# Charge and Grease on One Face: A Minibinder against TsaE

## The site and the starting design

The target is TsaE from Candidatus Terrybacteria, a protein that takes part in making a modified base in bacterial tRNA. The face considered here poses a mixed chemical problem. Arginines crowd it, among them Arg63, Arg64, Arg74, Arg75, Arg77 and Arg103, yet between them lie greasy and aromatic side chains such as Phe70, Leu71, Trp97, Leu113 and Phe115. A smaller acidic patch, with Asp109, Asp114 and Glu117, sits nearby. A binder must therefore deal with positive charge, negative charge and exposed hydrophobic surface at once.

The structures and the outcomes below are all computed rather than measured, so real binding may behave differently.

Target sequence: MMIVPSDRSLERLGQRTARRILHQKKRQKGRFAAPSIIALVGPLGAGKTTFLRGFARGLGIRRRVVSPTFLLARRYRIPHRFEIRDSRFEIYPRWFWHLDVYRLHGHKDLAGLDFSEILVDPANIVAIEWAEKVKKALPKRTTWITFRHHSKGRIVHFRKPR

The binder is a minibinder of 93 residues. Each trial mutates the best design so far, called the template.

Starting binder sequence: MRRRDRASRFRFTIGDHRFTLYLVRKDNRIVFALRLDDREGAPFIGRADSDDELRDMVAELIRLFALDYGDRFRIDPEELFRKFRRIRRRLLR

Folding the sequences together gives this model.
């Protein structure tokens, strides 16, 4: 658990998180390759989208990231220069998926969409805002990140998958 | 179960912008993906179960396109809404 004092610090935290995920992915091989899924939980204004702007920058994405609240999902191409080209990286991340499930009623709404394919493809890095609404549809390997307001900024807590 | 999945593709132009709209009826719901054909990496996925939800989604799509493409992006929101609604109603038939 950490206190993050500013929007700039939140963006840097997002950027570091994305770089850590890219590093971890180059260590995955064959049947152990899996998508990276982060689930963001917290009230409006607690820093989820600010974190994701930094996260996307850490993936090399230059387009402005905004929450697709009235849509469901938007994807961004991860630039090829962040692939591990000097090693035999069989499965490389190609897509960053930004989901906002605020308008869904529960996990069964995801089952009626093609989200199961998104959530199992090793080439995907997936960020889900309001993810508690669909928790039952998410793999156990999902990283949960909790954001809360604090008088000195925001509290951010990373929960490791079990 | 696959028997109820119906996929349709529609190409249309609004102003200077060419679109491909993909609609899939899946599990008694309509999911769409919209692509602006002259731009890389712009697919949006959404679902609208009513005309009101469809209007909200169209407004958000236009706002997001304006953020990406600036003042040169001009689309009549009502024209886009009517195209989506017509296609959606056709698939629910």
């Amino acid at each position: 658990m950490m206190i993050v004092p500013s929007d700039r610090s939140l963006e840097r935290l997002g950027q570091r998180t994305a770089r850590r995920i890219l590093h971890q992915k180059k260590r995955q091989k064959g049947r152990f390759a899996a998508p990276s899924i982060i689930a963001l939980v917290g009230p409006l204004g607690a820093g989820k989208t600010t974190f994701l702007r930094g996260f996307a920058r850490g993936l090399g994405i230059r387009r402005r990231v905004v929450s697709p609240t009235f849509l469901l999902a938007r994807r961004y191409r991860i630039p090829h220069r962040f692939e591990i080209r000097d090693s035999r990286f069989e499965i490389y991340p190609r897509w960053f998926w930004h989901l906002d499930v605020y308008r869904l009623h529960g996990h069964k709404d995801l089952a009626g969409l093609d989200f199961s394919e998104i959530l199992v493809d090793p080439a995907n890095i997936v960020a889900i805002e309001w993810a508690e609404k669909v928790k039952k549809a998410l793999p156990k390997r999902t990283t949960w990140i909790t954001f809360r307001h604090h008088s000195k900024g925001r509290i951010v807590h990373f929960r490791k998958p079990r | 179960m696959r028997r109820r999945d119906r996929a349709s593709r529609f190409r249309f132009t609004i102003g200077d912008h060419r679109f491909t709209l993909y609609l899939v009826r899946k599990d008694n719901r309509i999911v769409f993906a919209l692509r602006l054909d002259d731009r890389e990496g712009a697919p949006f996925i959404g679902r609208a179960d009513s005309d009101d939800e469809l209007r909200d989604m169209v407004a958000e799509l236009i706002r997001l396109f304006a953020l990406d493409y600036g003042d040169r992006f001009r689309i009549d929101p009502e024209e886009l809404f009517r195209k989506f609604r017509r296609i959606r109603r056709r698939l629910l038939r």

## Strands 3 and 4 and the loop between them

The first trial makes V31M/I75D/R88I. In the binder, Val31 lies in strand 3, Ile75 in a loop and Arg88 in helix 2. The model cannot place the starting design dependably on TsaE, so none of these residues has a known contact to lose. With the mutations, predicted affinity is lower. The placement remains unreliable, and the contacts cannot say why. The starting design stays the template.

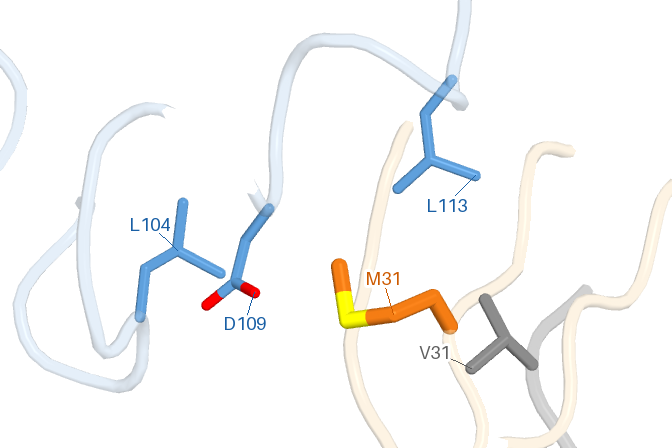
Close-up of V31M, with the old side chain gray, the new one orange and the target's Leu104, Asp109 and Leu113 blue; the old binder is laid onto the new pose. Throughout, dashed lines are the polar contacts of just the one model drawn; the discussion ignores those that don't recur across predictions.

The second trial makes G41P/D56R, the first in the loop between strands 3 and 4, the second in helix 1. Again the template offers no trustworthy contacts at either position. The modelled interaction gets weaker, and the template is kept. Without a dependable placement before or after, no structural reason can be read from the model.

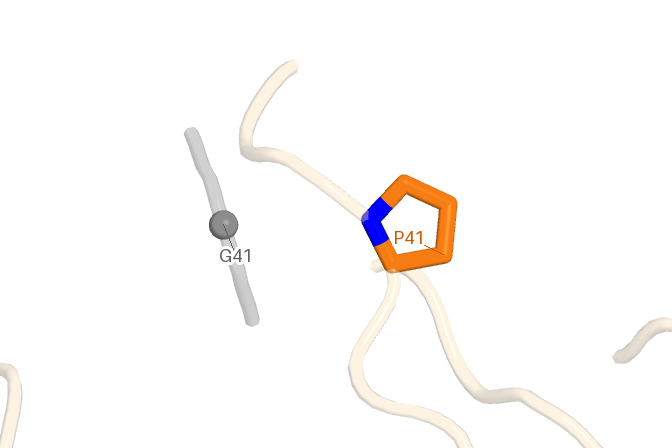
Close-up of G41P, with the old binder laid onto the new pose and no target residue close enough to be drawn.

The third trial makes R29F/E40D/P43E, in strand 3, the following loop and strand 4. The old residues, too, have no reliable contacts. Here the modelled interface improves greatly, and the triple mutant becomes the template. The binder now has a dependable placement. Glu43 pairs backbone to backbone with the target's Arg75, forms a salt bridge with it, and lies against Arg75 and Trp97. Asp40 forms a salt bridge with Arg63, while Phe29 has no lasting contact. Opposite charges probably help, though the three mutations are not separated.

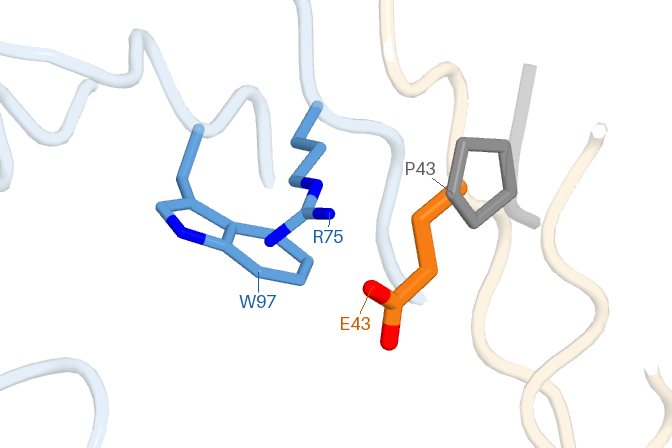
Close-up of P43E with the target's Arg75 and Trp97.

## Strand 4 and helix 1

The next trial makes K26F/F44V/E53D. Binder Lys26, in strand 2, has no steady contact; Phe44, in strand 4, covers the target's Leu71 and Arg74; Glu53, in helix 1, forms a salt bridge with Arg103. Predicted affinity is far lower, and the template stands. The dependable placement is lost, so no new contacts can be described. One plausible factor is size: valine offers Leu71 less hydrophobic surface than phenylalanine does.

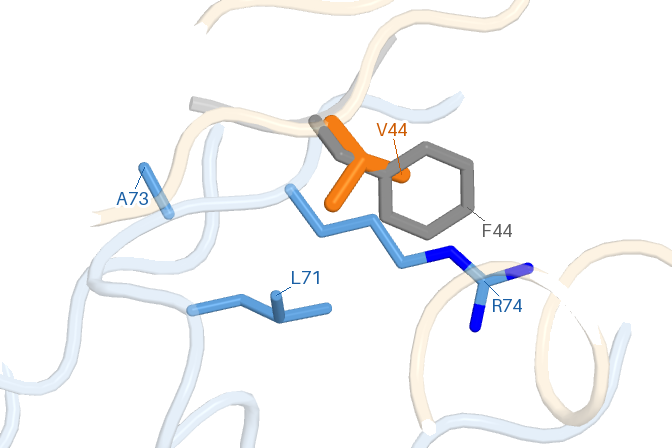
Close-up of F44V with the target's Leu71, Ala73 and Arg74.

The fifth trial makes M1K/E43W/E60M. Met1 has no steady contact in the template. Glu43 holds Arg75 by charge and backbone pairing and also lies against Trp97. In helix 1, the side chain of Glu60 hydrogen-bonds to the backbone of Thr69, Phe70 and Leu71, and rests on Pro68, Phe70 and Leu71. The modelled interaction becomes much weaker, with the placement lost again, and the template is unchanged. A likely contribution is that neither tryptophan nor methionine carries the negative charge of the glutamate it replaces.

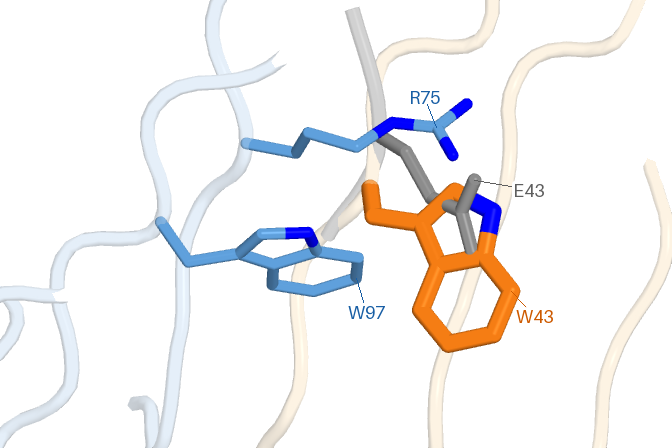
Close-up of E43W with the target's Arg75 and Trp97.

The sixth trial makes E53L/M57A, both in helix 1. Glu53 forms its salt bridge with Arg103, and Met57 lies over Phe70 and Leu71. The modelled interface is far better, and this double mutant becomes the new template. Yet Leu53 only grazes Arg103, and Ala57 only grazes Phe70 and Leu71, so the local contacts do not explain the gain. Elsewhere, Arg3 acquires a backbone hydrogen bond to Glu117, Phe29 reaches Leu113, and Asp40 exchanges its salt bridge with Arg63 for contact with Arg77. These shifts may contribute.

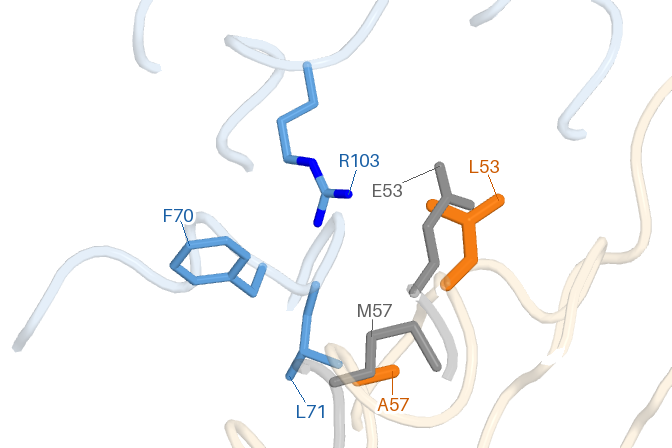
Close-up of E53L/M57A with the target's Phe70, Leu71 and Arg103.

## Around Leu113, Trp97 and the acidic patch

The seventh trial makes V31M/G41P/D56R on the new template. There, Val31 sits against the target's Leu113, the backbone of Gly41 hydrogen-bonds to Arg75, and Asp56 covers Phe70 while forming a salt bridge with Arg103. Predicted affinity drops sharply, and the template is retained. Met31 merely brushes Leu113, Pro41 has no steady contact, and Arg56 keeps Phe70 but not the salt bridge. Placing a positive charge near Arg103 may be part of the cost, but the trial cannot isolate it.

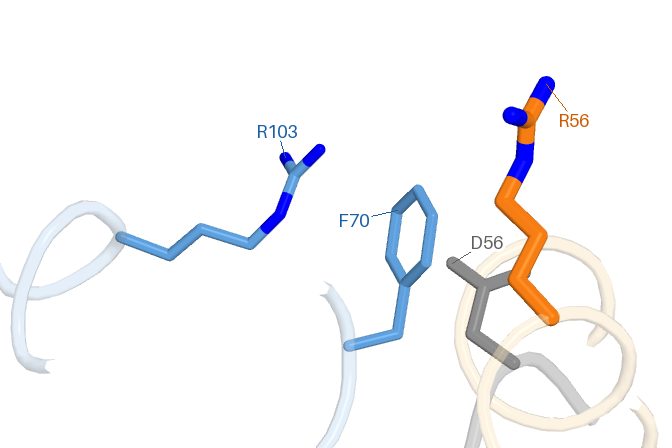
Close-up of D56R with the target's Phe70 and Arg103.

The eighth trial makes I45Y/D56R/L67R. Ile45, in strand 4, pairs through its backbone with Leu72 and Ala73, and its side chain nestles among Leu72, Ala73, Trp97 and Phe115. Asp56 has the contacts just described, and Leu67, in helix 1, covers Val66. The modelled interface deteriorates badly, and the template stays. Tyr45 keeps the backbone pairing but loses Leu72 and Phe115; Arg56 again loses its salt bridge; Arg67 lies beside Arg64. Repulsion between those two arginines is a reasonable suspect, among several changes.

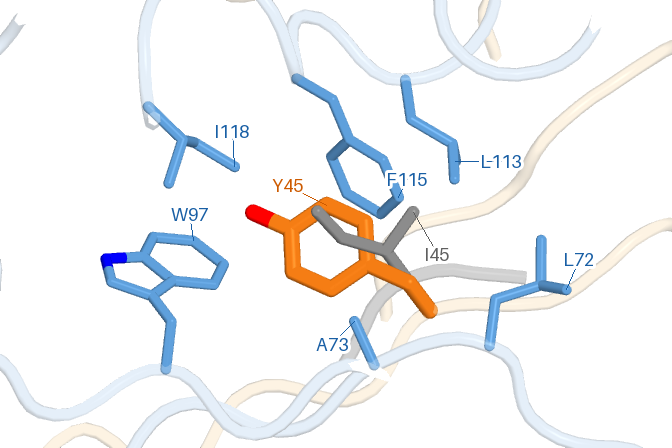
Close-up of I45Y with the target's Leu72, Ala73, Trp97, Leu113, Phe115 and Ile118.

The ninth trial makes R3N/F32Q/L61V. Arg3, in a loop near the binder's start, lies against Asp114 and Glu117 and makes a backbone hydrogen bond to Glu117. Phe32, in strand 3, touches Leu71 only lightly, whereas Leu61, in helix 1, rests firmly on it. The modelled interaction is much weaker, the placement is no longer dependable, and the template is kept. Asparagine lacks the positive charge that suits the acidic pair, which may matter here.

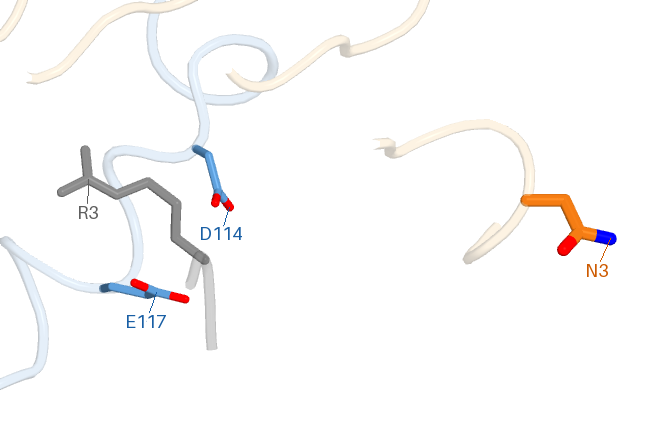
Close-up of R3N with the target's Asp114 and Glu117, the variant laid onto the earlier design's pose.

## The loop at position 42

The tenth trial makes A42E/Y69F. Ala42, in the loop before strand 4, has only slight contact with Arg75, while Tyr69, in helix 1, lies against Arg63. Predicted affinity is essentially unchanged, and the template is not replaced. Glu42 forms salt bridges with Arg63 and Arg74 and reaches Tyr76, but Phe69 loses steady contact. Arg3 also gives up its backbone hydrogen bond, and Glu43 its contact with Trp97. The new charge pairs may simply be offset by these losses.

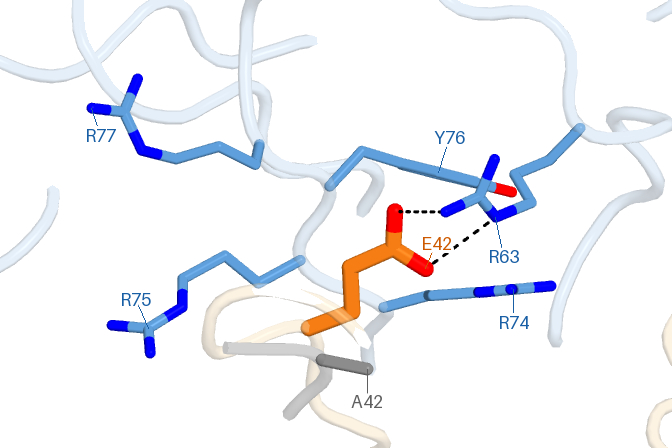
Close-up of A42E with the target's Arg63, Arg74, Arg75, Tyr76 and Arg77.

The eleventh trial makes A42E/D56R, again exchanging the lightly placed Ala42, now together with Asp56 and its salt bridge to Arg103. The modelled interface is about as good as before, and the template remains. Glu42 makes the same new salt bridges and touches Tyr76; Arg56 still covers Phe70 but loses its charge pair. A balance between salt bridges gained and lost would fit this result, though contacts also shift elsewhere.

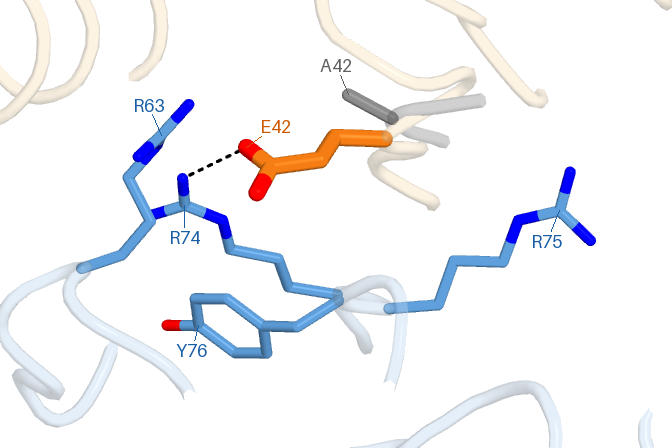
Close-up of A42E with the target's Arg63, Arg74, Arg75 and Tyr76.

## Facing the target's loop from Val66 to Leu71

The twelfth trial makes F44P/E60F. Phe44 covers Leu71 and Arg74; the side chain of Glu60 hydrogen-bonds to the backbone of Thr69 and Phe70 and rests on Phe70 and Leu71. The modelled interaction gets weaker, and the template is kept. Pro44 has only slight contact with Leu71, Ala73 and Arg74. Phe60 lies over Pro68, Phe70 and Leu71, but its hydrocarbon ring cannot replace the glutamate's hydrogen bonds, a likely part of the loss.

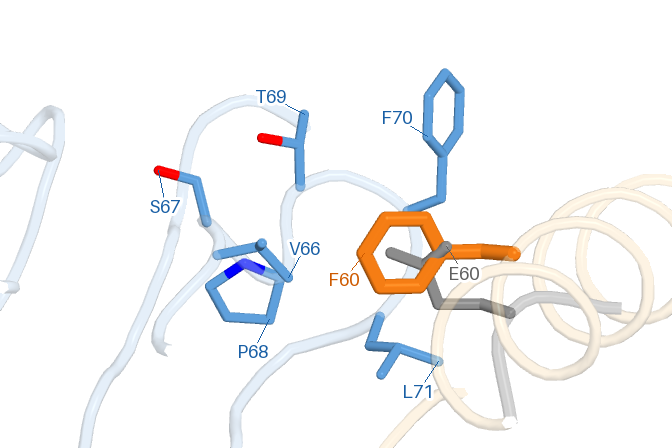
Close-up of E60F with the target's Val66, Ser67, Pro68, Thr69, Phe70 and Leu71.

The thirteenth trial makes R2K/R4I/L61I. The backbone of Arg2 hydrogen-bonds to Glu117, Arg4 has no steady contact, and Leu61 rests on Leu71. Predicted affinity is lower, so the template is unchanged. Lys2 loses the hydrogen bond, Ile4 gains nothing lasting, and Ile61 still covers Leu71. Away from the mutations, Asp56 loses its salt bridge and Leu67 its hold on Val66. The contacts do not show which mutation is responsible.

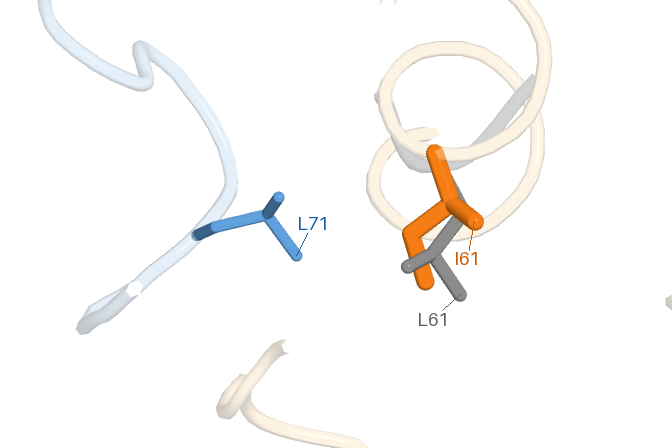
Close-up of L61I with the target's Leu71.

## Strands 3 and 4 against the hydrophobic surface

The fourteenth trial makes V31M/I45Y, altering the neighbours of Leu113 and of the surface formed by Leu72, Ala73, Trp97 and Phe115. The modelled interface becomes far worse, and the template stands. Met31 now reaches both Leu113 and Phe115, while Tyr45 retains its backbone pairing but no longer covers Leu72 or Phe115. The larger, more polar tyrosine probably suits that surface less well than isoleucine.

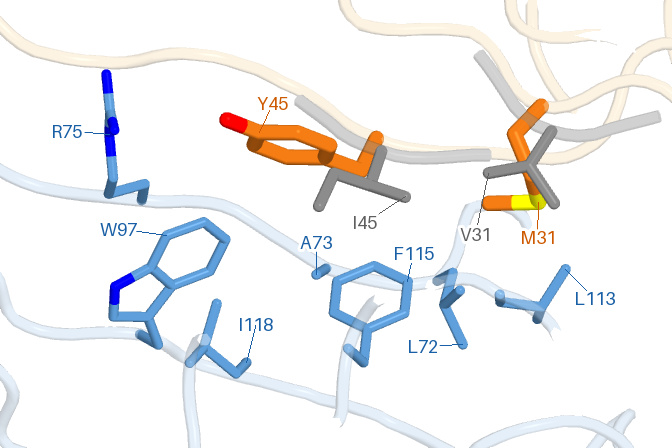
Close-up of V31M/I45Y with the target's Leu72, Ala73, Arg75, Trp97, Leu113, Phe115 and Ile118.

The fifteenth trial makes G41P/D56R, replacing the glycine whose backbone bonds to Arg75 and the aspartate that pairs with Arg103. Predicted affinity is again far lower, and the template is retained. Pro41 lies against Trp95 but lacks the hydrogen bond; Arg56 keeps only Phe70. Since D56R beside A42E leaves the prediction level, proline is the stronger suspect, unless Glu42 compensates there.

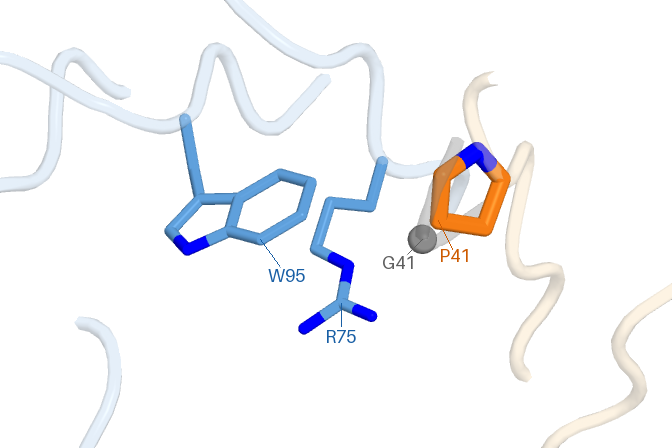
Close-up of G41P with the target's Arg75 and Trp95.

The best design overall is thus the start with R29F/E40D/P43E and E53L/M57A, predicted to bind far better than the start.

Final binder sequence: MRRRDRASRFRFTIGDHRFTLYLVRKDNFIVFALRLDDRDGAEFIGRADSDDLLRDAVAELIRLFALDYGDRFRIDPEELFRKFRRIRRRLLR

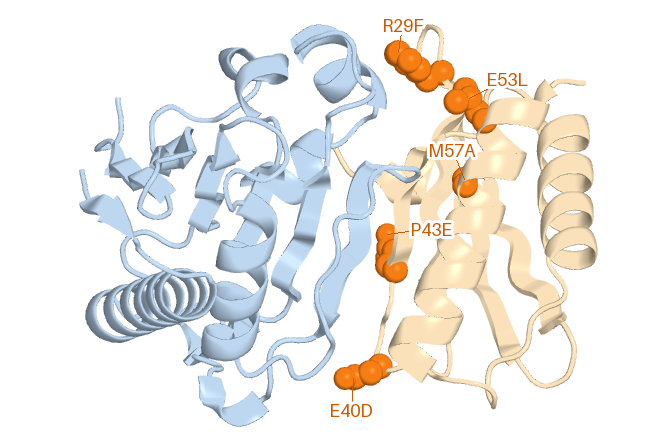
The whole final complex, with the target pale blue, the binder pale orange and the side chains that differ from the start as orange spheres.

## What this target wants from a binder

The predictions favor acids facing the arginines. Glu43 answers Arg75, and its replacement by tryptophan accompanies a large loss. Asp56 pairs with Arg103, but arginine there is tolerated beside Glu42, so its importance is uncertain. Glu42 itself is compatible with the interface without a net gain.

Glu60 appears to need both its acidic group and its reach: methionine and phenylalanine each accompany weaker predictions. Hydrophobic side chains suit the surface between the charges, with Ile45 against Leu72, Trp97 and Phe115, Phe44 on Leu71, and Val31 on Leu113. Leu61 also rests on Leu71, but its substitutes were tried only in company. At the acidic patch, Arg3 is a sensible positive partner.

The things to avoid are proline at position 41, tyrosine at 45, small or rigid replacements for Phe44, and added positive charge near Arg64. Most of these come from combined mutations, so they are cautions rather than isolated effects. The gain from E53L/M57A adds one more: losing local contacts need not weaken the predicted whole.